User: The target is a DUF5678 domain-containing protein from Chloroflexota, possibly just one domain of it.

Target sequence: MITVPLRSNLADQLQNEATRRHTSVEVLANDWLEEQLWEAKREKINEEAERFRAQHSELLVQYAGEFVAMRDGVVIDHDPDLAALHDRVRAKYGDEPILMAPVTPEPEQVIKILGAQRRGPTQQTDLLDDATVLRLRARRE

Starting minibinder: GLDINDSKLEAEYAAKLFRVLEKGPGVYELNLDGYPVEVEVVPTEKPNEVELRVISAKGIDEKELIEDIQKIFEHNGVPRVEIVQ

Co-folded model of the target and the binder:
């Protein structure tokens, strides 16, 4: 746990906003800090993802079908099982932002997430005839 | 929402989501943080794109869950995760 003194004008502004939102300074401050720390982590991961994409052809040769852990542009560990990889990386590096990404045939993946309200009944298709996701999906013939 | 600030829990959710994508097109039932979630994997005409459709999510707000799933993928190297309204 750390303690950070707040400047009086910042403390006053924070209290006024917490009052306006009908919440406590503690709740509001923790929520905002959590959001900002998440964004900082995402920014670092995006930087690593750029390094990953720059090396993608080499990574595909070596690690196709696995997840890699990349730290400052270097593969520090890999595993076909993300949970196993994550456990080892966390044990060694703590909460340091480290990219753990699947090595797929496409260097850049796109995932669209939809809720139930935006589409009709559940559909299934097997028309996809190449890898559009990790090597975890084999191309169908 | 999902407890995605716990790095071990976040990895468990990510592993389940990537396993669903690995299984390919179909409908799957997951347990995410104790919540039963039903999802459908739908391929598109683009080879690097897939739709993940949240069919149901019991005990958790669907919009919040979708946002958490987006963050999980972004944190695990998927640079383009789009929520479709």
């Amino acid at each position: 746990m750390i303690t950070v003194p707040l400047r009086s004008n910042l403390a006053d502004q924070l209290q006024n906003e917490a009052t306006r939102r009908h919440t406590s300074v503690e709740v509001l401050a923790n929520d905002w800090l959590e959001e900002q720390l998440w964004e900082a982590k995402r920014e670092k991961i995006n930087e690593e993802a750029e390094r990953f994409r720059a090396q993608h052809s080499e990574l595909l040769v070596q690690y196709a079908g696995e997840f890699v852990a990349m730290r400052d542009g270097v593969v520090i560990d890999h595993d076909p099982d993300l949970a196993a990889l994550h456990d080892r990386v966390r044990a060694k590096y703590g909460d340091e932002p480290i990219l753990m990404a699947p090595v797929t045939p496409e260097p850049e993946q796109v995932i669209k997430i939809l809720g139930a309200q935006r589409r009709g009944p559940t559909q299934q298709t097997d028309l996809l005839d190449d890898a559009t996701v990790l090597r975890l999906r084999a191309r169908r013939e | 929402g999902l407890d995605i600030n716990d790095s071990k829990l976040e990895a468990e959710y990510a592993a389940k989501l990537f396993r669903v994508l690995e299984k390919g097109p179909g409908v799957y039932e997951l347990n995410l943080d104790g919540y039963p979630v039903e999802v459908e994997v739908v391929p598109t005409e683009k080879p690097n794109e897939v739709e993940l459709r949240v069919i149901s999510a019991k005990g958790i707000d669907e919009k919040e869950l979708i946002e958490d799933i987006q963050k999980i993928f972004e944190h695990n190297g998927v640079p383009r995760v789009e929520i479709v309204q």

How does the binder sit?

Model: Its third and fourth strands flank the target's Val110 to Leu114 stretch, pairing with it through backbone hydrogen bonds. Its first helix lies against target Leu82, His86 and Arg90, while its second reaches target Trp38, Arg42 and Ile113. All structures and outcomes here are computed predictions, not laboratory measurements.

User: Does Val54→Thr + Pro79→Val help or hurt?

Model: Neither, by prediction, so the starting design remains the current lead. The pose shifts, and Thr54 keeps valine's backbone bond to target Leu114 but loses the one to Ala116. Binder position 79 only grazes the target with either side chain.

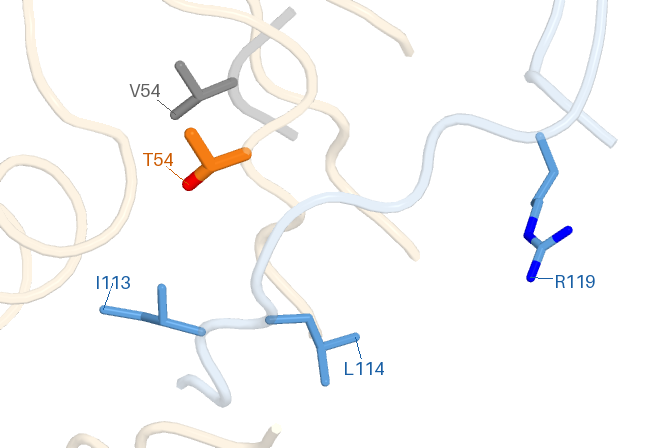
Val54→Thr near target Ile113, Leu114 and Arg119, with the old side chain gray, the new one orange and target residues blue. Dashes in these pictures mark polar contacts in a single prediction; the description keeps to bonds found in a majority of the models.

User: Tighter or looser binding after Glu49→Met + Ile55→Ala?

Model: Neither, really, in the model, and the pair is dropped. Met49 still rests against target Val110 and Lys112 but gives up glutamate's salt bridge to that lysine, suggesting the bridge is dispensable. Binder position 55 makes only glancing contact before and after.

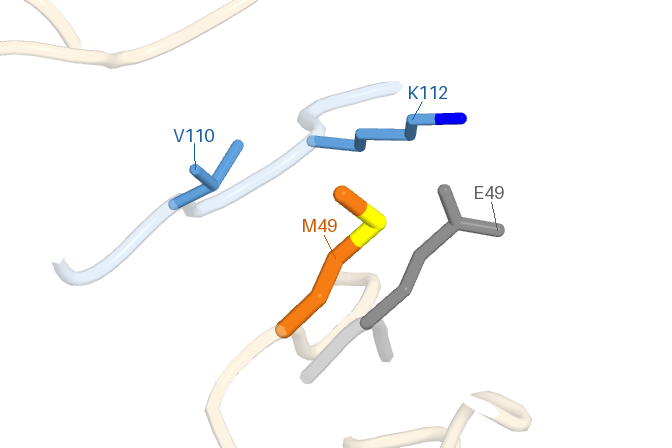
Glu49→Met beside target Val110 and Lys112.

User: With Leu21→Trp + Asn48→Leu, does the binder become less sticky?

Model: Yes, it is predicted to be far less sticky, and neither mutation is kept. In the current lead, binder Leu21 touches target Ile111, and binder Asn48 hydrogen-bonds to the backbone of target Glu108 and Val110. The variant has no reliable placement, so new contacts cannot be read. Tryptophan's bulk or the lost asparagine amide could be responsible.

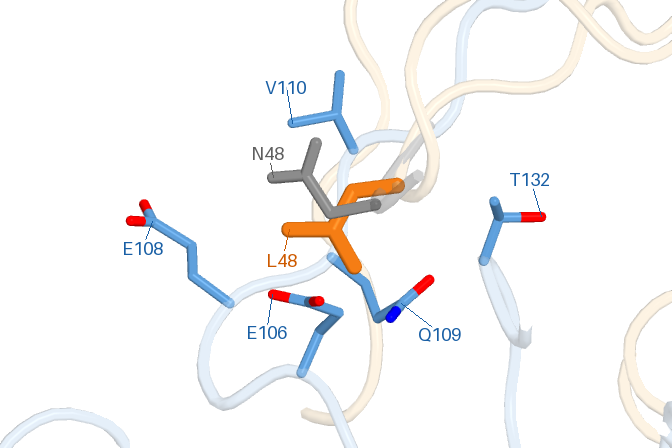
Asn48→Leu, overlaid on the earlier pose, near target Glu106, Glu108 and Val110.

User: Does Leu21→Met alone make a better or a worse binder?

Model: Neither; predicted binding stays comparable, and leucine stays. Methionine meets target Ile111 as leucine does, so a flexible hydrophobic side chain of similar size seems acceptable here.

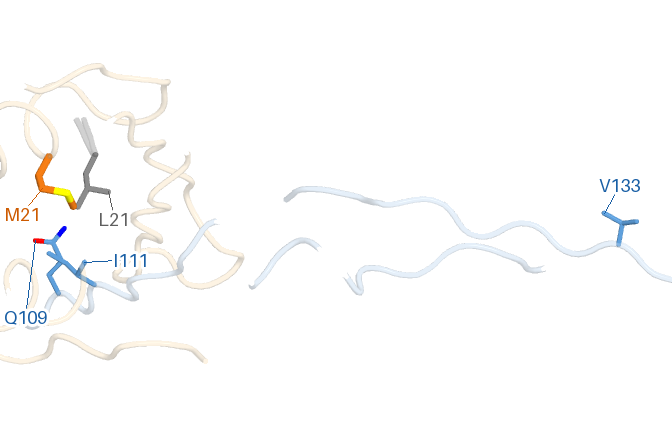
Leu21→Met near target Gln109, Ile111 and Val133.

User: Does Asn5→His + Val27→Ile help or hurt?

Model: It helps, the predictions say, and this design becomes the current lead. In a shifted pose, His5 lacks asparagine's hydrogen bond to target Glu34 but lies against both Glu34 and Trp38. Ile27 pairs its backbone with target Leu134, where valine had no lasting contact. The ring may suit the tryptophan, and isoleucine favors strands, but their contributions cannot be separated.

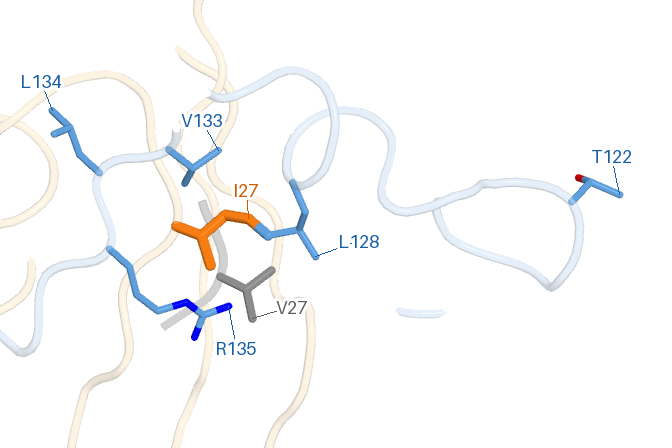
Val27→Ile near target Val133, Leu134 and Arg135.

User: Tighter or looser after Glu49→Arg?

Model: Looser, as modelled, so it is set aside. Arginine still touches target Val110, but the salt bridge to target Lys112 gives way to neighboring positive charges, and the pose moves. Since the design with uncharged methionine held up, repulsion is a likelier cause than the missing bridge.

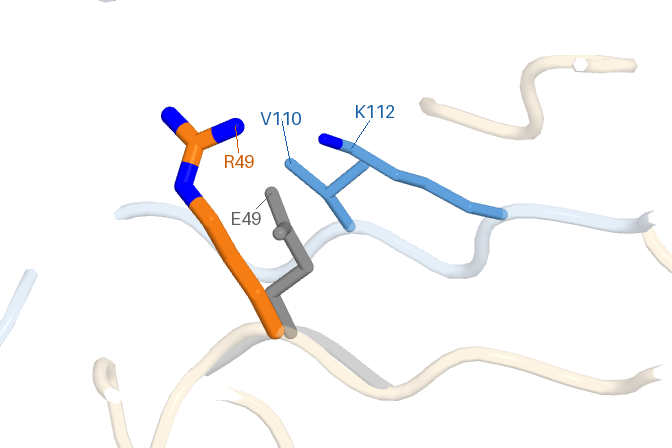
Glu49→Arg beside target Val110 and Lys112, with the old binder overlaid on the new pose.

User: Does Arg53→Glu make the binder less sticky?

Model: No, it is expected to become stickier, and this is now the current lead. Both side chains lean on target Leu114, but arginine also sits near the positive target Arg118. Glutamate removes that repulsion, which plausibly explains the gain. The pose also adjusts, with binder Ser7 leaving target His86 to hydrogen-bond with Arg90 and Asp95.

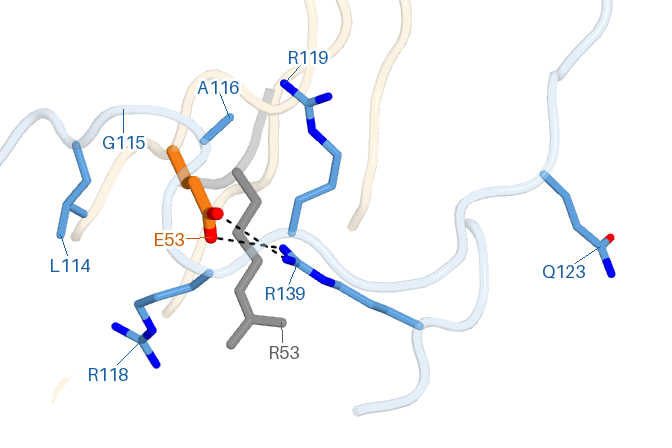
Arg53→Glu near target Leu114, Arg118 and Arg119.

User: A better or a worse binder with Ala15→Ser + Ile66→Met + His75→Leu + Val78→Ile?

Model: A better one, by prediction, and all four carry forward. Ser15 adds a hydroxyl that bonds to target Asp87, which alanine only brushed. The longer Met66 extends contact from target Ile113 to Leu114 and Gly115. Leu75 stays against target Trp38 and Lys41, losing histidine's hydrogen bond to the lysine and its contact with Asp95. Ile78 touches target Ile111, as valine did. Fuller hydrophobic contact and the new hydrogen bond may both contribute, but no mutation is isolated.

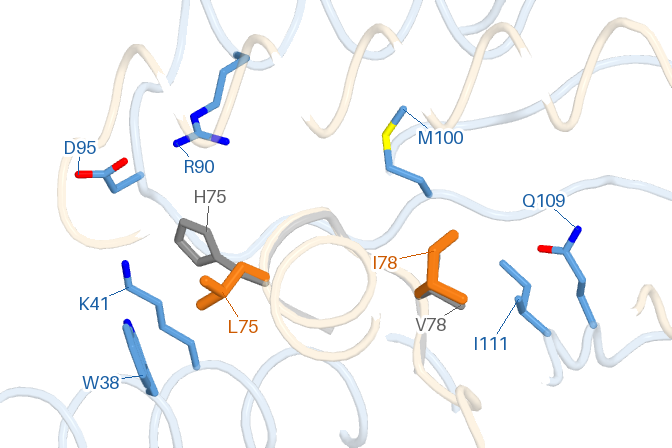
His75→Leu and Val78→Ile near target Trp38, Lys41, Met100 and Ile111.

User: Does Ile83→His help or hurt?

Model: It hurts badly in the model, so isoleucine stays. Either residue only skims target Ile113, and the local contacts do not explain the drop. The binder's first helix loses hydrogen bonds to target His86 and Arg90, so perhaps a polar ring here disturbs the binder's own fold.

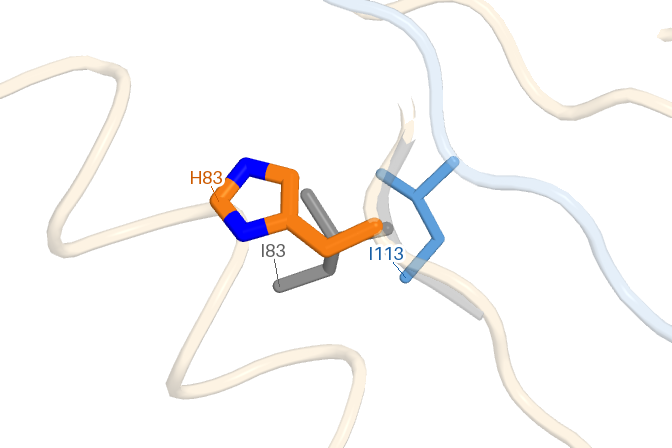
Ile83→His near target Ile113, with the old binder overlaid on the new pose.

User: Tighter or looser with Val42→Ala + Gly77→Asp?

Model: Much looser, according to the prediction, and the current lead stands. Binder Gly77 pairs its backbone with target Met100; aspartate hardly reaches it, and binder Asn76 takes over the pairing. Binder Ser7 also loses hydrogen bonds to target Arg90 and Asp95. The loop may need glycine's flexibility, although shrinking binder Val42, which has no steady contact either way, could weaken the fold.

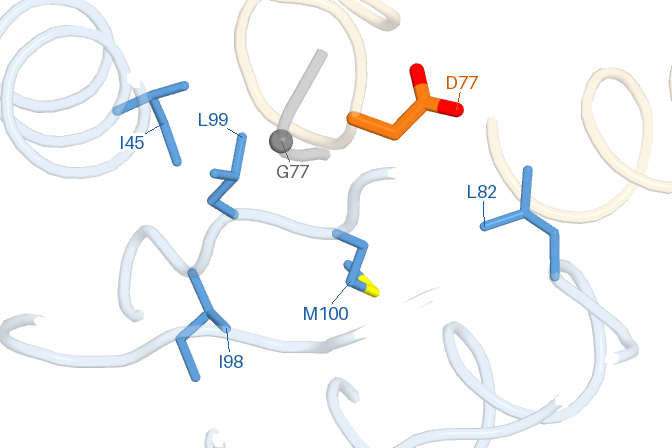
Gly77→Asp near target Ile98, Leu99 and Met100.

User: Is the binder less sticky with Ala11→Ser + Glu49→Val?

Model: No, it is computed to be stickier, and this design becomes the current lead. Ser11 keeps alanine's backbone bond to target His86 and contact with Arg90, and adds a side-chain hydrogen bond to His86. Val49 gives up the salt bridge but still rests on target Val110 and Lys112. The hydroxyl, valine's preference for strands, or both could account for the gain.

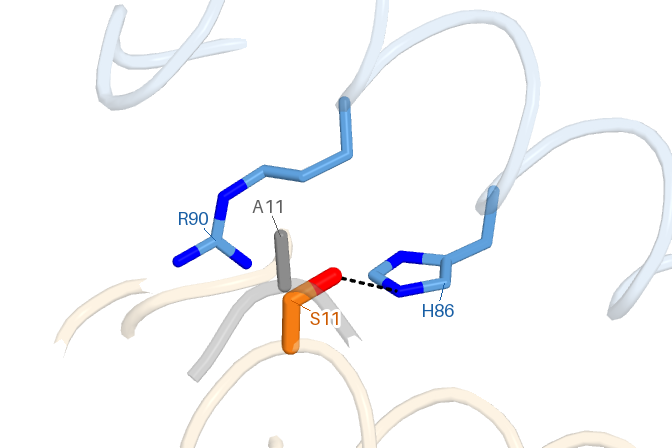
Ala11→Ser beside target His86 and Arg90.

User: Does His5→Phe + Asn48→Tyr give a better or a worse binder?

Model: A predicted worse binder, so both are discarded. Phe5 touches target Glu34 and Trp38 but cannot make the hydrogen bond to Glu34 that histidine has in the current lead. Tyr48 keeps the backbone pairing with target Val110 but loses asparagine's bond to the Glu108 backbone. Either polar loss could matter.

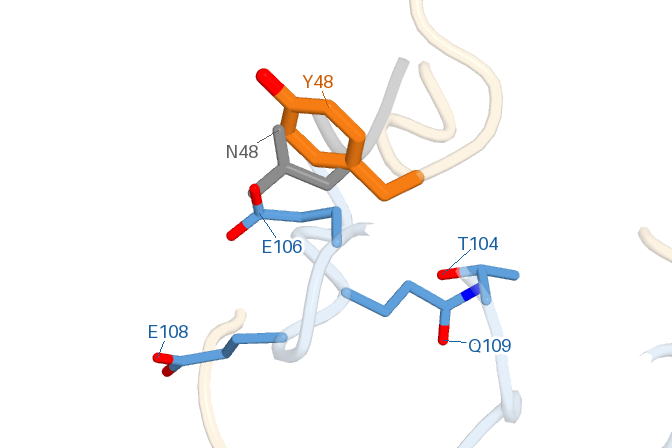
Asn48→Tyr near target Thr104, Glu106 and Glu108.

User: Does Tyr28→Val + Asn31→Ser + Glu62→Asp + Asn76→Arg help or hurt?

Model: The prediction is that it hurts greatly, and none is kept. Val28 loses tyrosine's contact with target Leu136, and Ser31 loses a faint one with Val133. The shorter Asp62 no longer bonds to the target's Ala116 backbone. Arg76 hydrogen-bonds to target His86 instead of Arg90 and brings a positive charge against that arginine, while binder Ser7 loses its bonds there. Crowding or repulsion is plausible, but the blame cannot be assigned.

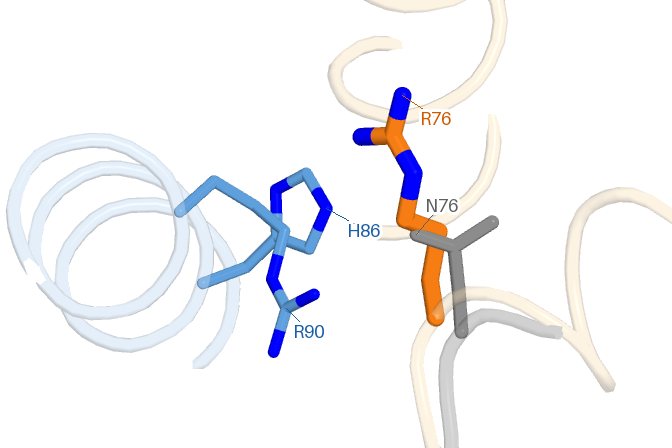
Asn76→Arg beside target His86 and Arg90.

User: Tighter or looser after Glu10→Met + Ala14→Tyr + Ser15→Tyr + Glu22→Leu?

Model: Far looser in the model, so the current lead is unchanged. Met10 loses the salt bridge to target Arg90, Tyr15 the hydrogen bond to Asp87, and Leu22 the bonds to the Leu82 and Ala83 backbone. In a shifted pose, Tyr14 presses on target Leu82 and His86, Tyr15 on Ala83, and Leu22 on Phe67. These hydrophobic contacts apparently cannot replace the helix's polar network.

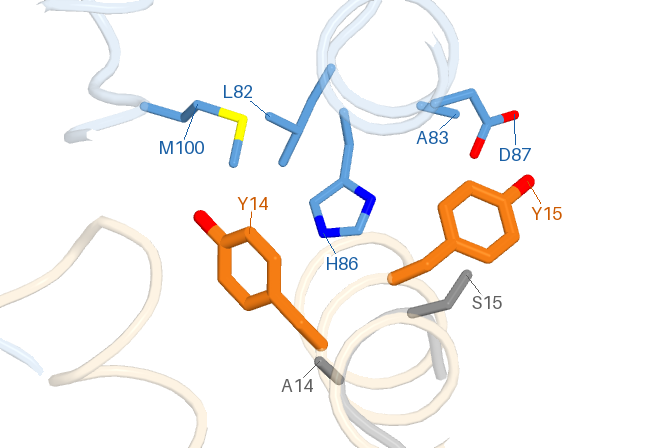
Ser15→Tyr and Ala14→Tyr near target Leu82, Ala83, His86 and Asp87.

User: Does Glu62→Asn leave the binder less sticky?

Model: No, it is predicted to be about equally sticky, and glutamate stays. Asparagine loses the contact with target Gly115 and Ala116, backbone hydrogen bond included. That contact therefore seems dispensable, and its loss alone probably does not explain the large drop in the design containing Asp62.

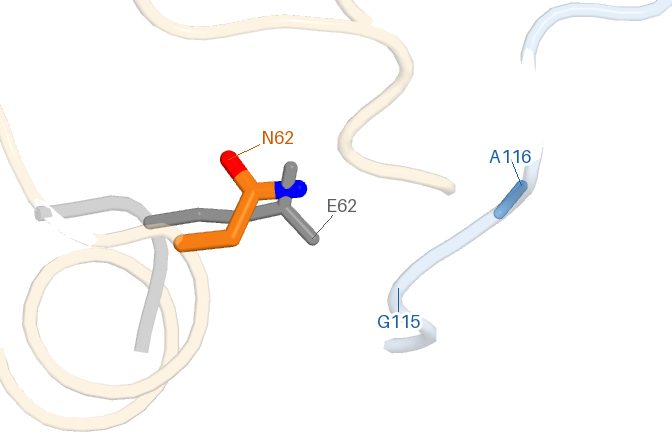
Glu62→Asn near target Gly115 and Ala116.

User: Better or worse with Glu38→Leu + Glu51→Ile?

Model: Neither; modelled binding is comparable, and the pair is not adopted. Leu38 trades glutamate's contact with target Thr122 for a slight one with Val133. Ile51 meets target Leu114 just as glutamate does, so the added hydrophobicity brings no evident benefit.

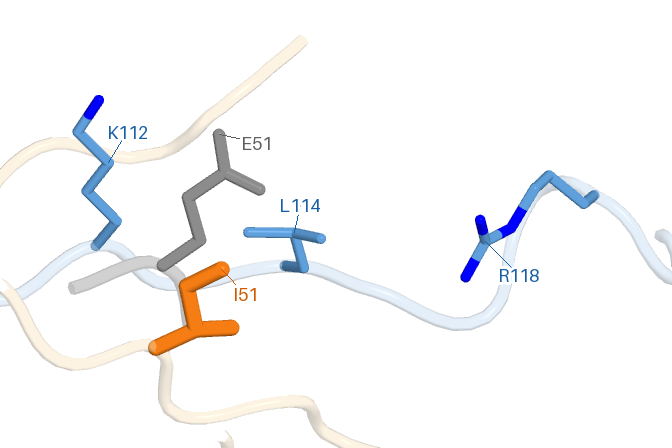
Glu51→Ile near target Lys112, Leu114 and Arg118.

User: Which design is best overall?

Model: The one carrying Asn5→His + Ala11→Ser + Ala15→Ser + Val27→Ile + Glu49→Val + Arg53→Glu + Ile66→Met + His75→Leu + Val78→Ile. It is predicted to bind far better than the start, with a confidently modelled interface.

Final sequence: GLDIHDSKLESEYASKLFRVLEKGPGIYELNLDGYPVEVEVVPTEKPNVVELEVISAKGIDEKELMEDIQKIFELNGIPRVEIVQ

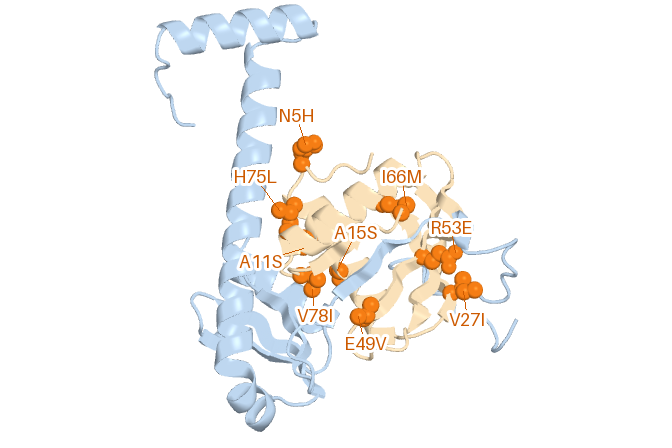
The whole final complex, with the target pale blue, the binder pale orange and side chains that differ from the start as orange spheres.

User: What does this target want from a binder?

Model: The predictions favor backbone pairing on both sides of target Val110 to Leu114, through binder positions 48 to 54 and 80 to 84. Hydrophobic binder residues Met66, Ile69, Phe73 and Ile78 cover target Ile111 and Ile113, while Leu75 meets Trp38.

Around target His86, Asp87 and Arg90, they favor compact polar partners: binder Ser7, Ser11, Ser15 and Asn76, with Glu10 supplying a negative charge. Binder His5 and Asn48 add hydrogen bonds, and Gly77 pairs with target Met100, though all were changed only in combination.

The predictions argue against positive charge at binder 49 and 53, near target Lys112 and Arg118; an uncharged residue suits the first and glutamate the second. They also disfavor histidine in place of binder Ile83, and exchanging the first helix's polar contacts for bulky hydrophobic ones.